# Reshaping an antibody's interface with an mRNA interferase

The target is an mRNA interferase from Gammaproteobacteria: MRRGDIWLARLNPNTGAEIGKVRPVVILLAQRYLDAGSPVVMIAPLTTQFWPGMTALRIAVPQRGRLLKDSFVALEQTRALDRSRFGDTRLAELSADEMQILDRQLMAMFGMVIAPH

The starting binder is an antibody Fv: VH: DVQLQESGPSLVKPSQTLSLTCSVTGDSISDDSWSWIRKFPGNRLEYMGYVNDKGKTYYNPSLKSRISITRDTSKNQYYLDLNSVTTEDTATYYCANVIMQYWGQGTLVTVSA VL: DIVLTQSPATLSVTPGNSVSLSCRASQSVIQLFHWYQQKSHESPRLLIKYVTTLASGIPSRFRGRGRGTRFRLSINSVETEDFGMYFCQQQYGGSTTFGGGTKLEIK

Backbone model:
């Protein structure tokens, strides 16, 4: 399991506007903590739904590998999951360029202002 | 196999309302957001607005006082109404889903006295 | 809104040669930038999505690139079927907007 990988994970139980069910998720936890065997893993789920008014909270991931549909990482749905929630199969991964965009938008979502550009 | 088809009048008089229908097959309109785009003579494209999967709308500010986009989920159709038209509204009108993966074939509407 | 400026307005080319079309954005656009082809009497056809990704069924002679405010569409070894209008589009900021188009025509 590596940072930037896409795995299937169980997201239930969920409430209200939270994304639930079994969904592709991108691994966000820093690699050194994954390697150290952290019992929980930080993730963001993927959705196929475009959100026109909130494009800063969506990272486009065109179909690839075992990810069969164009998807978006839903940054506002970032959460911690127990390792038992993950399936056995890695579906795909984000490219280095996609991870750079994700990291910038994730920091901005949390209000962590880094100098523009 | 999602298919979109525009329908409505090809000629509208100035000051009247231009009304178009988009019929969608191969998907439910409840599962996506749906838009209208127009192409003027001289090949300029203009995004007009959308209706989302919950029936909520967004309109291009240049049109906001004249435009209405509605839908009927039981007929799997969505609609464009453009009020108080002038000859400058003469264009080919397209329906498309919001990510513009699927387009209708377009319908030319001429505004003329 | 983000204004997209395409250049050149018209590009004349002999089949077999390569061309590059430019699109400049008035503000930075992240990922949500696409290219369309439109031939006479047809609907627009998606060529490149998300800056660089070929749409389904599009030949590999089409290639997209760009970052920030500057984007390009390249066509390697132009074929006679490639003549027509080309539009850039953004969906990142404000209303969705299109460029004014580049007409690709036979020299």
């Amino acid at each position: 399991m590596r940072r930037g990988d896409i795995w299937l994970a169980r997201l239930n139980p969920n409430t209200g506007a939270e994304i639930g069910k079994v969904r592709p998720v991108v691994i966000l936890l820093a690699q050194r903590y994954l390697d150290a065997g952290s019992p929980v893993v930080m993730i963001a789920p993927l959705t196929t739904q475009f959100w026109p008014g909130m494009t800063a909270l969506r990272i486009a991931v065109p179909q690839r590998g075992r990810l069969l549909k164009d998807s978006f990482v839903a940054l506002e749905q970032t959460r911690a999951l127990d390792r038992s929630r993950f399936g056995d199969t890695r579906l795909a991964e984000l490219s280095a360029d996609e991870m750079q965009i994700l990291d910038r938008q994730l920091m901005a979502m949390f209000g962590m202002v880094i100098a523009p550009h | 196999d999602v298919q979109l088809q525009e329908s409505g009048p090809s000629l509208v008089k100035p000051s009247q309302t231009l009304s178009l229908t988009c019929s969608v097959t191969g998907d439910s309109i409840s599962d996506d957001s749906w838009s209208w785009i127009r192409k003027f003579p001289g090949n300029r494209l203009e995004y007009m607005g959308y209706v989302n999967d919950k029936g909520k709308t967004y309109y291009n500010p240049s049109l906001k006082s004249r435009i209405s986009i509605t839908r009927d989920t039981s007929k799997n159709q969505y609609y464009l109404d453009l009020n108080s038209v002038t000859t400058e509204d003469t264009a080919t009108y397209y329906c498309a889903n919001v990510i513009m993966q699927y387009w209708g074939q377009g319908t030319l509407v001429t505004v003329s006295a | 809104d983000i204004v997209l400026t395409q250049s050149p307005a018209t590009l004349s080319v002999t089949p077999g040669n390569s061309v590059s079309l430019s699109c400049r954005a008035s503000q930075s656009v992240i990922q949500l930038f696409h290219w369309y082809q439109q031939k006479s009497h047809e609907s627009p056809r998606l060529l490149i999505k998300y800056v660089t990704t070929l749409a389904s069924g599009i030949p590999s002679r089409f290639r997209g690139r760009g970052r920030g405010t500057r984007f390009r569409l390249s066509i390697n070894s132009v074929e006679t079927e490639d003549f027509g209008m080309y539009f850039c589009q953004q969906q990142y900021g404000g209303s969705t907007t299109f460029g004014g188009g580049t007409k690709l025509e036979i020299k």

Residues labelled heavy or light belong to the antibody, numbered sequentially along each chain; unlabelled ones belong to the target. The site spans loop residues F50, P52, T55 and D70, strand residues R58, A60, P62 and F72, and a helix carrying I101, R104 and Q105.

Every structure and shift in binding here is computed, not measured. Each step modifies the best design so far, the incumbent.

## Heavy D53Y with light Y50I, T53N and Y92V

Heavy D53 grazes Q49. Light Y50 lies against A60, P62 and F72, light T53 meets P62, and light Y92 rests on T55, hydrogen bonding to it through its own backbone.

The variant's predicted affinity decreases, so the starting design stays. Heavy Y53 settles against Q49 and light N53 keeps P62, but light I50 misses F72 and light V92 only skims T55. Trading two broad rings for smaller side chains probably costs more than the new tyrosine supplies.

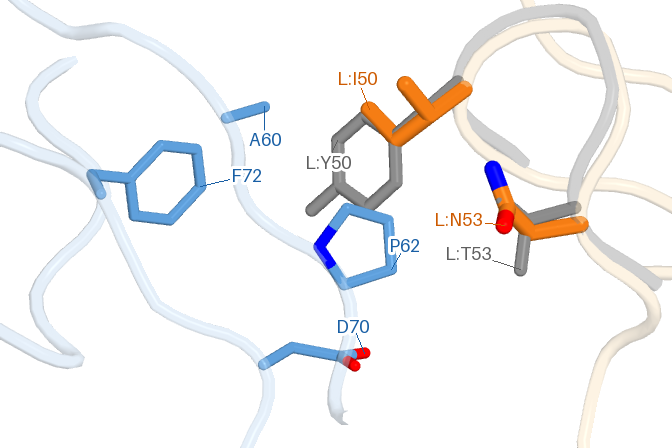
Light Y50I and T53N near A60, P62, D70 and F72, with old side chains gray, new ones orange and target residues blue. In every panel, a dashed line is a polar contact in that particular model; some don't hold up in repeat predictions, and the text doesn't count them.

## Light L32F and Q91L

Light L32 touches F50 and T55, while light Q91 also meets F50.

My guess from the modelling is that this pair strengthens binding, and it becomes the incumbent. Light F32 extends its reach to R58 and F72, and light L91 offers F50 a nonpolar neighbour. Light I30 also picks up Q105, and light Y92 adds A56. Both changes plausibly suit this aromatic patch, though their shares cannot be separated.

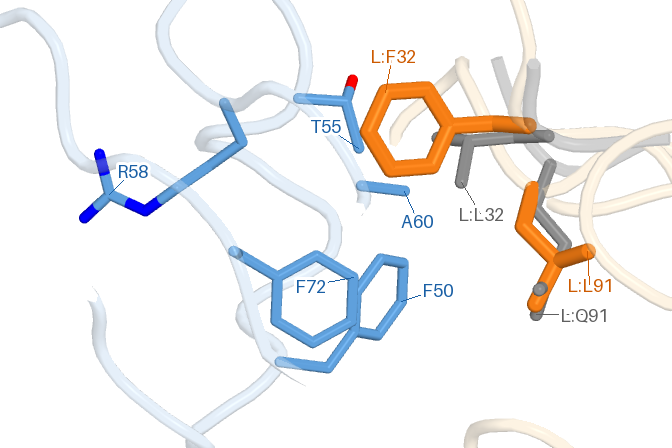
Light L32F and Q91L beside F50, T55, R58, A60 and F72.

## Light Q31S and K49N

Light Q31 contacts I59, A60 and I101 and hydrogen bonds to the A60 backbone. Light K49, a framework residue, forms a salt bridge with D70.

Set against the incumbent, this variant is a far weaker predicted binder and is dropped. Light S31 just brushes I101, and light N49 hardly reaches D70. The hydrogen bond and charge pair vanish together, so either loss could be responsible.

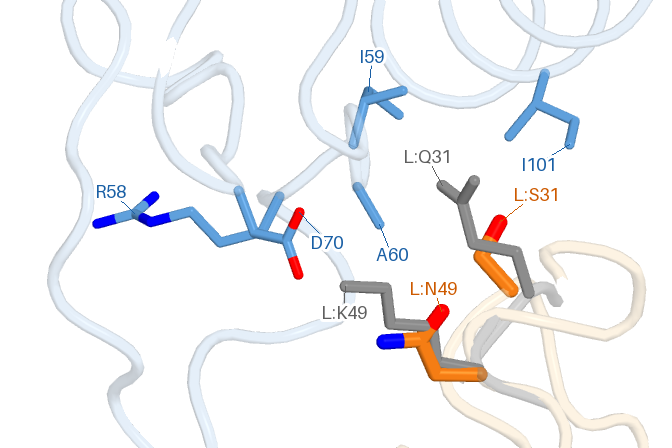
Light Q31S and K49N with R58, I59, A60, D70 and I101.

## Heavy S33I and light I30N

Heavy S33 makes glancing contact with F50, and light I30 leans on Q105.

Computed affinity increases, and both changes carry forward. Heavy I33 now covers P52, a good nonpolar match. Light N30 meets I101 and hydrogen bonds to R104, while heavy D53 bonds to Q49. Neither bond persists in later models of the incumbent, so the added packing may be the more dependable explanation.

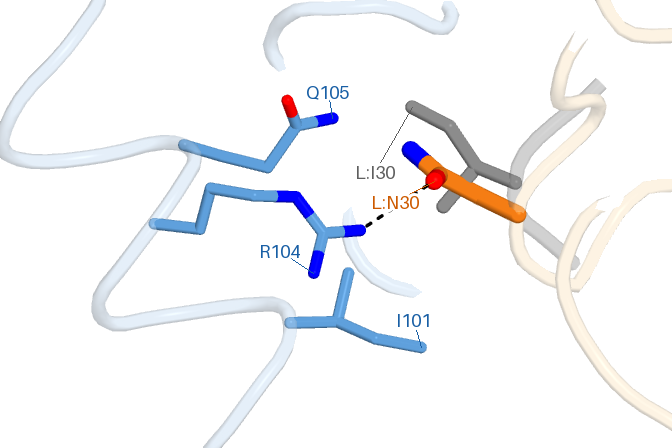
Light I30N beside I101, R104 and Q105.

## Heavy V98I with light Q31N, T53S and T96F

Heavy V98 touches F50, light Q31 holds the A60 backbone, and light T53 meets P62. Light T96 has no consistent partner.

I expect this set to strengthen binding, and it takes over as incumbent. Heavy I98 and light S53 keep the same partners. Light N31 gives up I59 but retains I101 and the A60 hydrogen bond. The fresh contact is light F96 against P52. Aromatic rings pack well with proline, making this a plausible contributor, though it is not tested alone.

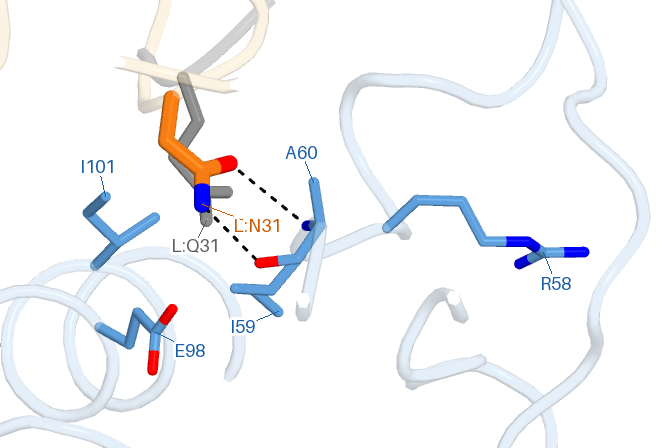
Light Q31N among R58, I59, A60, E98 and I101.

## Light N30Q and S53F

Light N30 sits against I101, and light S53 against P62.

The variant is modelled as a weaker binder than the incumbent, which stays. Light Q30 adds Q105, but light F53 finds nothing beyond P62, and neighbouring light N31 loses its packing with A60. The extra bulk may nudge that neighbour out of place.

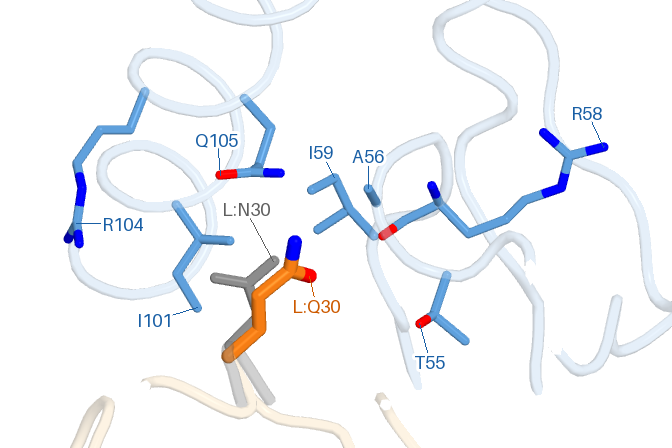
Light N30Q near T55, I101, R104 and Q105.

## Light S53P and L91V

Light S53 contacts P62, and light L91 contacts F50.

Predicted affinity falls, and neither change is kept. Both new residues retain their partners, yet heavy I99 loses F50. The shorter, branched valine may alter how the chains enclose that ring, or proline may strain its loop.

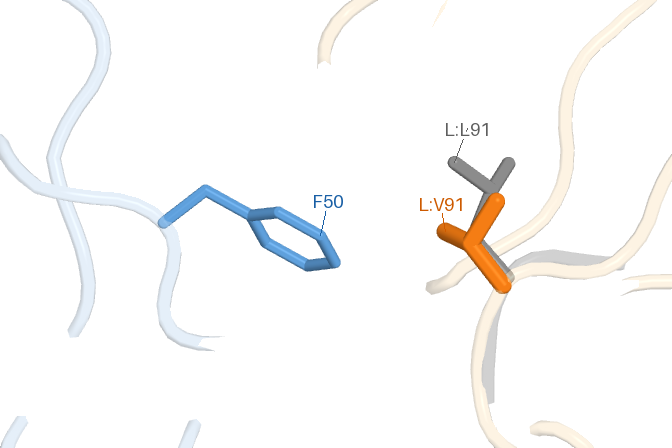
Light L91V next to F50.

## Light S53T and L91F

The same serine on P62 and leucine on F50 are now replaced with larger residues.

My guess, again computational, is that this weakens binding, so the incumbent stands. Both contacts survive. The backbone hydrogen bond to T55 moves from light Y92 to light G93, while light G94 and heavy I98 engage P52. The loop seems to rearrange around the larger ring, but the contacts do not clearly explain the decline.

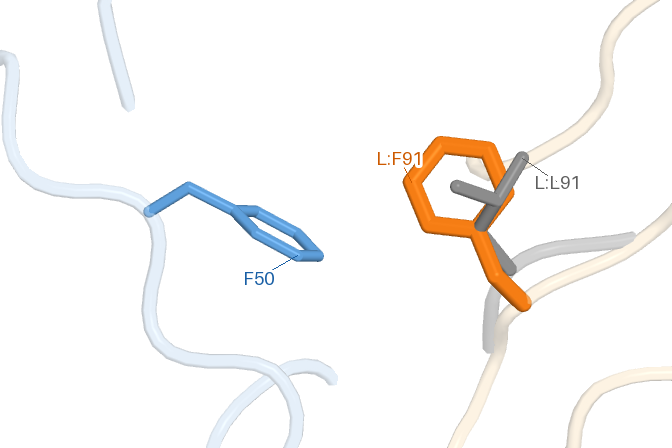
Light L91F next to F50.

## Light K49N and Y92T

Light K49 pairs with D70. Light Y92 covers T55 and A56 and makes its backbone hydrogen bond to T55.

Compared with the incumbent, this is a much weaker predicted binder and is discarded. Light N49 leaves D70, light T92 scarcely meets T55, and heavy I99 and light N30 lose their packing. New hydrogen bonds to T55 from light N30 and L91 do not appear to compensate. Both variants carrying light K49N fall steeply, which suggests the salt bridge matters.

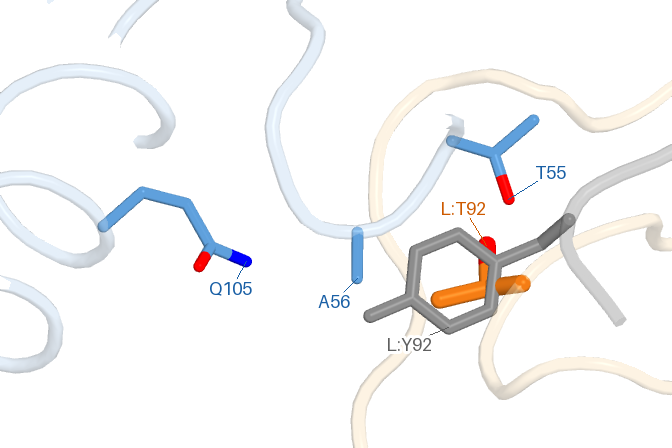
Light Y92T near T55, A56 and Q105.

## Light N30K, F32M, Y92D and F96Y

Light N30 touches I101, and light F32 nestles among F50, T55, R58 and F72. Light Y92 covers T55 and A56, and light F96 meets P52.

Modelled affinity drops sharply, leaving the incumbent in place. Light K30 and D92 hydrogen bond to T55, and light Y96 to the P52 backbone. However, light M32 exchanges T55 for A60, and light D92 lacks the tyrosine's packing. Polar groups must shed water to bind, so their bonds may not repay the loss of two rings.

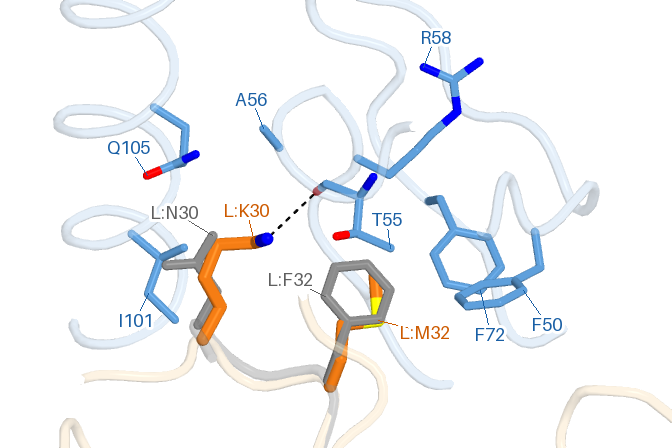
Light F32M and N30K around F50, T55, R58, F72, I101 and Q105.

## Heavy D53S with light F32W, S53P and Y92F

Heavy D53 skims Q49, and light S53 meets P62. Light F32 sits between F50 and R58, sharing T55 with light Y92.

I expect these changes to weaken binding, and they are set aside. Light W32 adds A60 and hydrogen bonds to the T55 and R58 backbones, while light P53 keeps P62. But heavy S53 disengages, and light F92 retains only A56. Tryptophan may crowd that ring away from T55, though the proline is also a suspect.

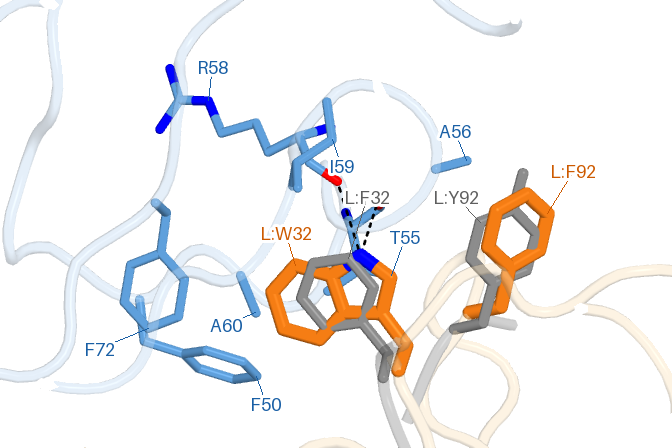
Light F32W and Y92F around F50, T55, A56, R58, A60 and F72.

## Heavy Y50L and I99M with light L91M and F96N

Heavy Y50 and light F96 flank P52, while heavy I99 and light L91 flank F50.

This variant is computed to bind more weakly than the incumbent and is not kept. Light M91 holds F50, but heavy M99 and light N96 lose steady contact, heavy L50 just grazes P52, and heavy I33 leaves it. Despite new backbone hydrogen bonds nearby, uncovering P52 is a likely cost.

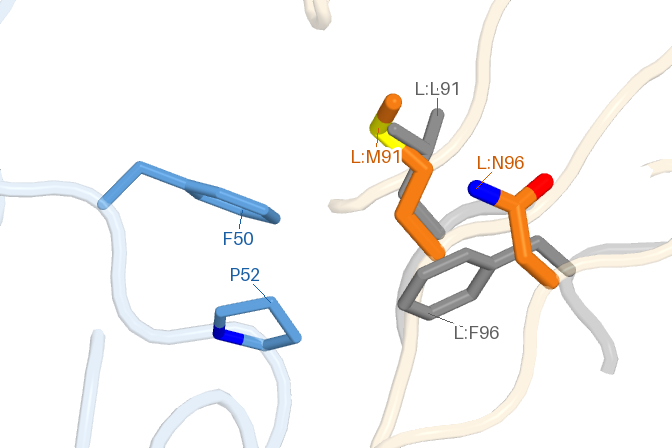
Light L91M and F96N beside F50 and P52.

## Heavy Y50V with light N30Q, S53D and Y92N

Heavy Y50 touches P52. Light N30 meets I101, light S53 meets P62, and light Y92 covers T55 and A56.

Predicted affinity decreases greatly, so the incumbent remains. Light Q30 hydrogen bonds to Q105 and the T55 backbone, but heavy V50 and light N92 only brush their partners. Light D53 also brings a negative charge close to D70. Repulsion and thinner packing probably combine.

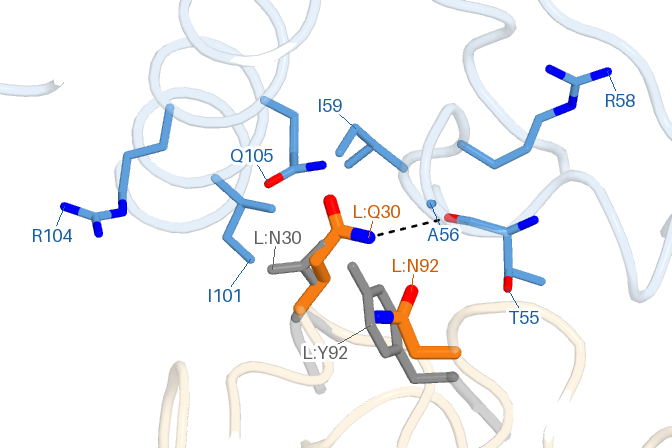
Light N30Q and Y92N near T55, A56, I101 and Q105.

## Heavy D53L, K54R and I99R with light T52S

Heavy D53 grazes Q49, and heavy I99 rests on F50. Heavy K54 and light T52 have no steady partners.

My guess from the models is that binding stays about the same, so nothing carries forward. Heavy R99 trades F50 for F72 and a hydrogen bond to the T48 backbone, apparently an even exchange. The other replacements remain peripheral.

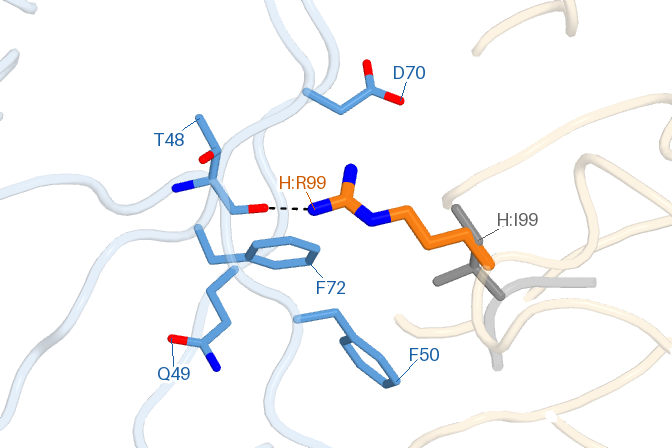
Heavy I99R among T48, Q49, F50, D70 and F72.

## Light N31V and S53M

Light N31 hydrogen bonds to the A60 backbone and contacts A60 and I101. Light S53 touches P62.

Against the incumbent, this is a far weaker predicted binder, and it is dropped. Light M53 keeps P62, but light V31 hardly touches A60, and light Y92 loses A56. Valine's side chain cannot hydrogen bond. Together with the earlier serine variant, this suggests light position 31 needs both polarity and reach.

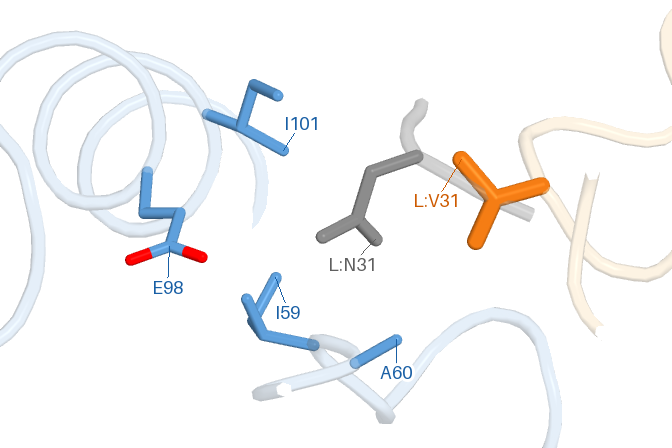
Light N31V near I59, A60, E98 and I101.

## Heavy I99R and light F32Y

Heavy I99 touches F50, and light F32 contacts F50, T55, R58 and F72.

Computed affinity is roughly maintained, and the incumbent stays. Heavy R99 again reaches F72 and the T48 backbone. Light Y32 keeps the ring's contacts, adds A60 and hydrogen bonds to the R58 backbone. Its hydroxyl seems tolerated, perhaps gaining about as much as it pays to leave water.

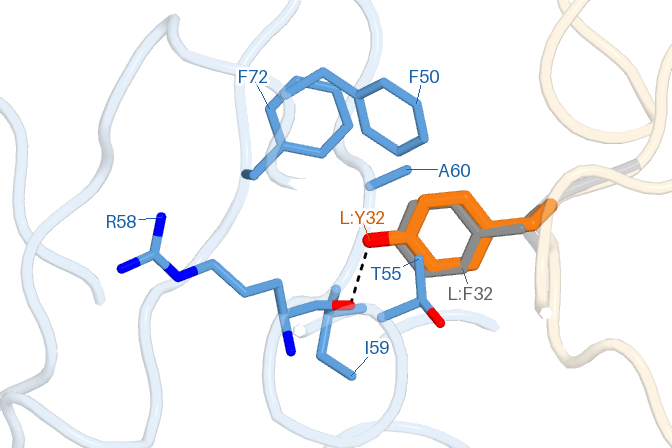
Light F32Y among F50, T55, R58, A60 and F72.

## What the predictions favor

The best design comes from the fifth step, carrying heavy S33I and V98I with light I30N, Q31N, L32F, T53S, Q91L and T96F. It is predicted to bind far better than the start, with a confidently modelled interface.

Its sequence is: VH: DVQLQESGPSLVKPSQTLSLTCSVTGDSISDDIWSWIRKFPGNRLEYMGYVNDKGKTYYNPSLKSRISITRDTSKNQYYLDLNSVTTEDTATYYCANIIMQYWGQGTLVTVSA VL: DIVLTQSPATLSVTPGNSVSLSCRASQSVNNFFHWYQQKSHESPRLLIKYVTSLASGIPSRFRGRGRGTRFRLSINSVETEDFGMYFCQQLYGGSFTFGGGTKLEIK

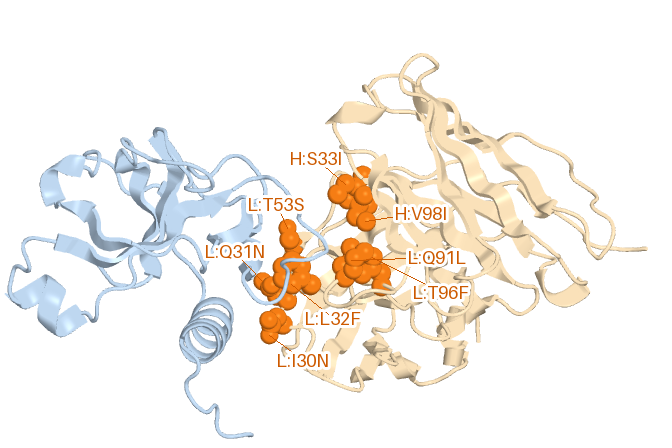
The final complex, with the target pale blue, the binder pale orange and changed side chains as orange spheres.

The predictions favor nonpolar cover for F50 and P52. Heavy I98, heavy I99 and light L91 surround F50, although arginine appears acceptable at heavy 99. Heavy I33, heavy Y50 and light F96 cover P52. Phenylalanine or tyrosine suits light 32, bridging F50, T55, R58 and F72, while tyrosines at light 50 and 92 cover the P62 and T55 patches.

The favored polar anchors are an amide at light 31 for the A60 backbone and lysine at light 49 for D70. Compact residues serve at the edges: light N30 by I101 and light S53 by P62.

Since changes always come in groups, individual credit remains uncertain. Still, the models argue against removing either anchor, replacing light Y92, placing negative charge beside D70, or giving up aromatic packing for extra hydrogen bonds.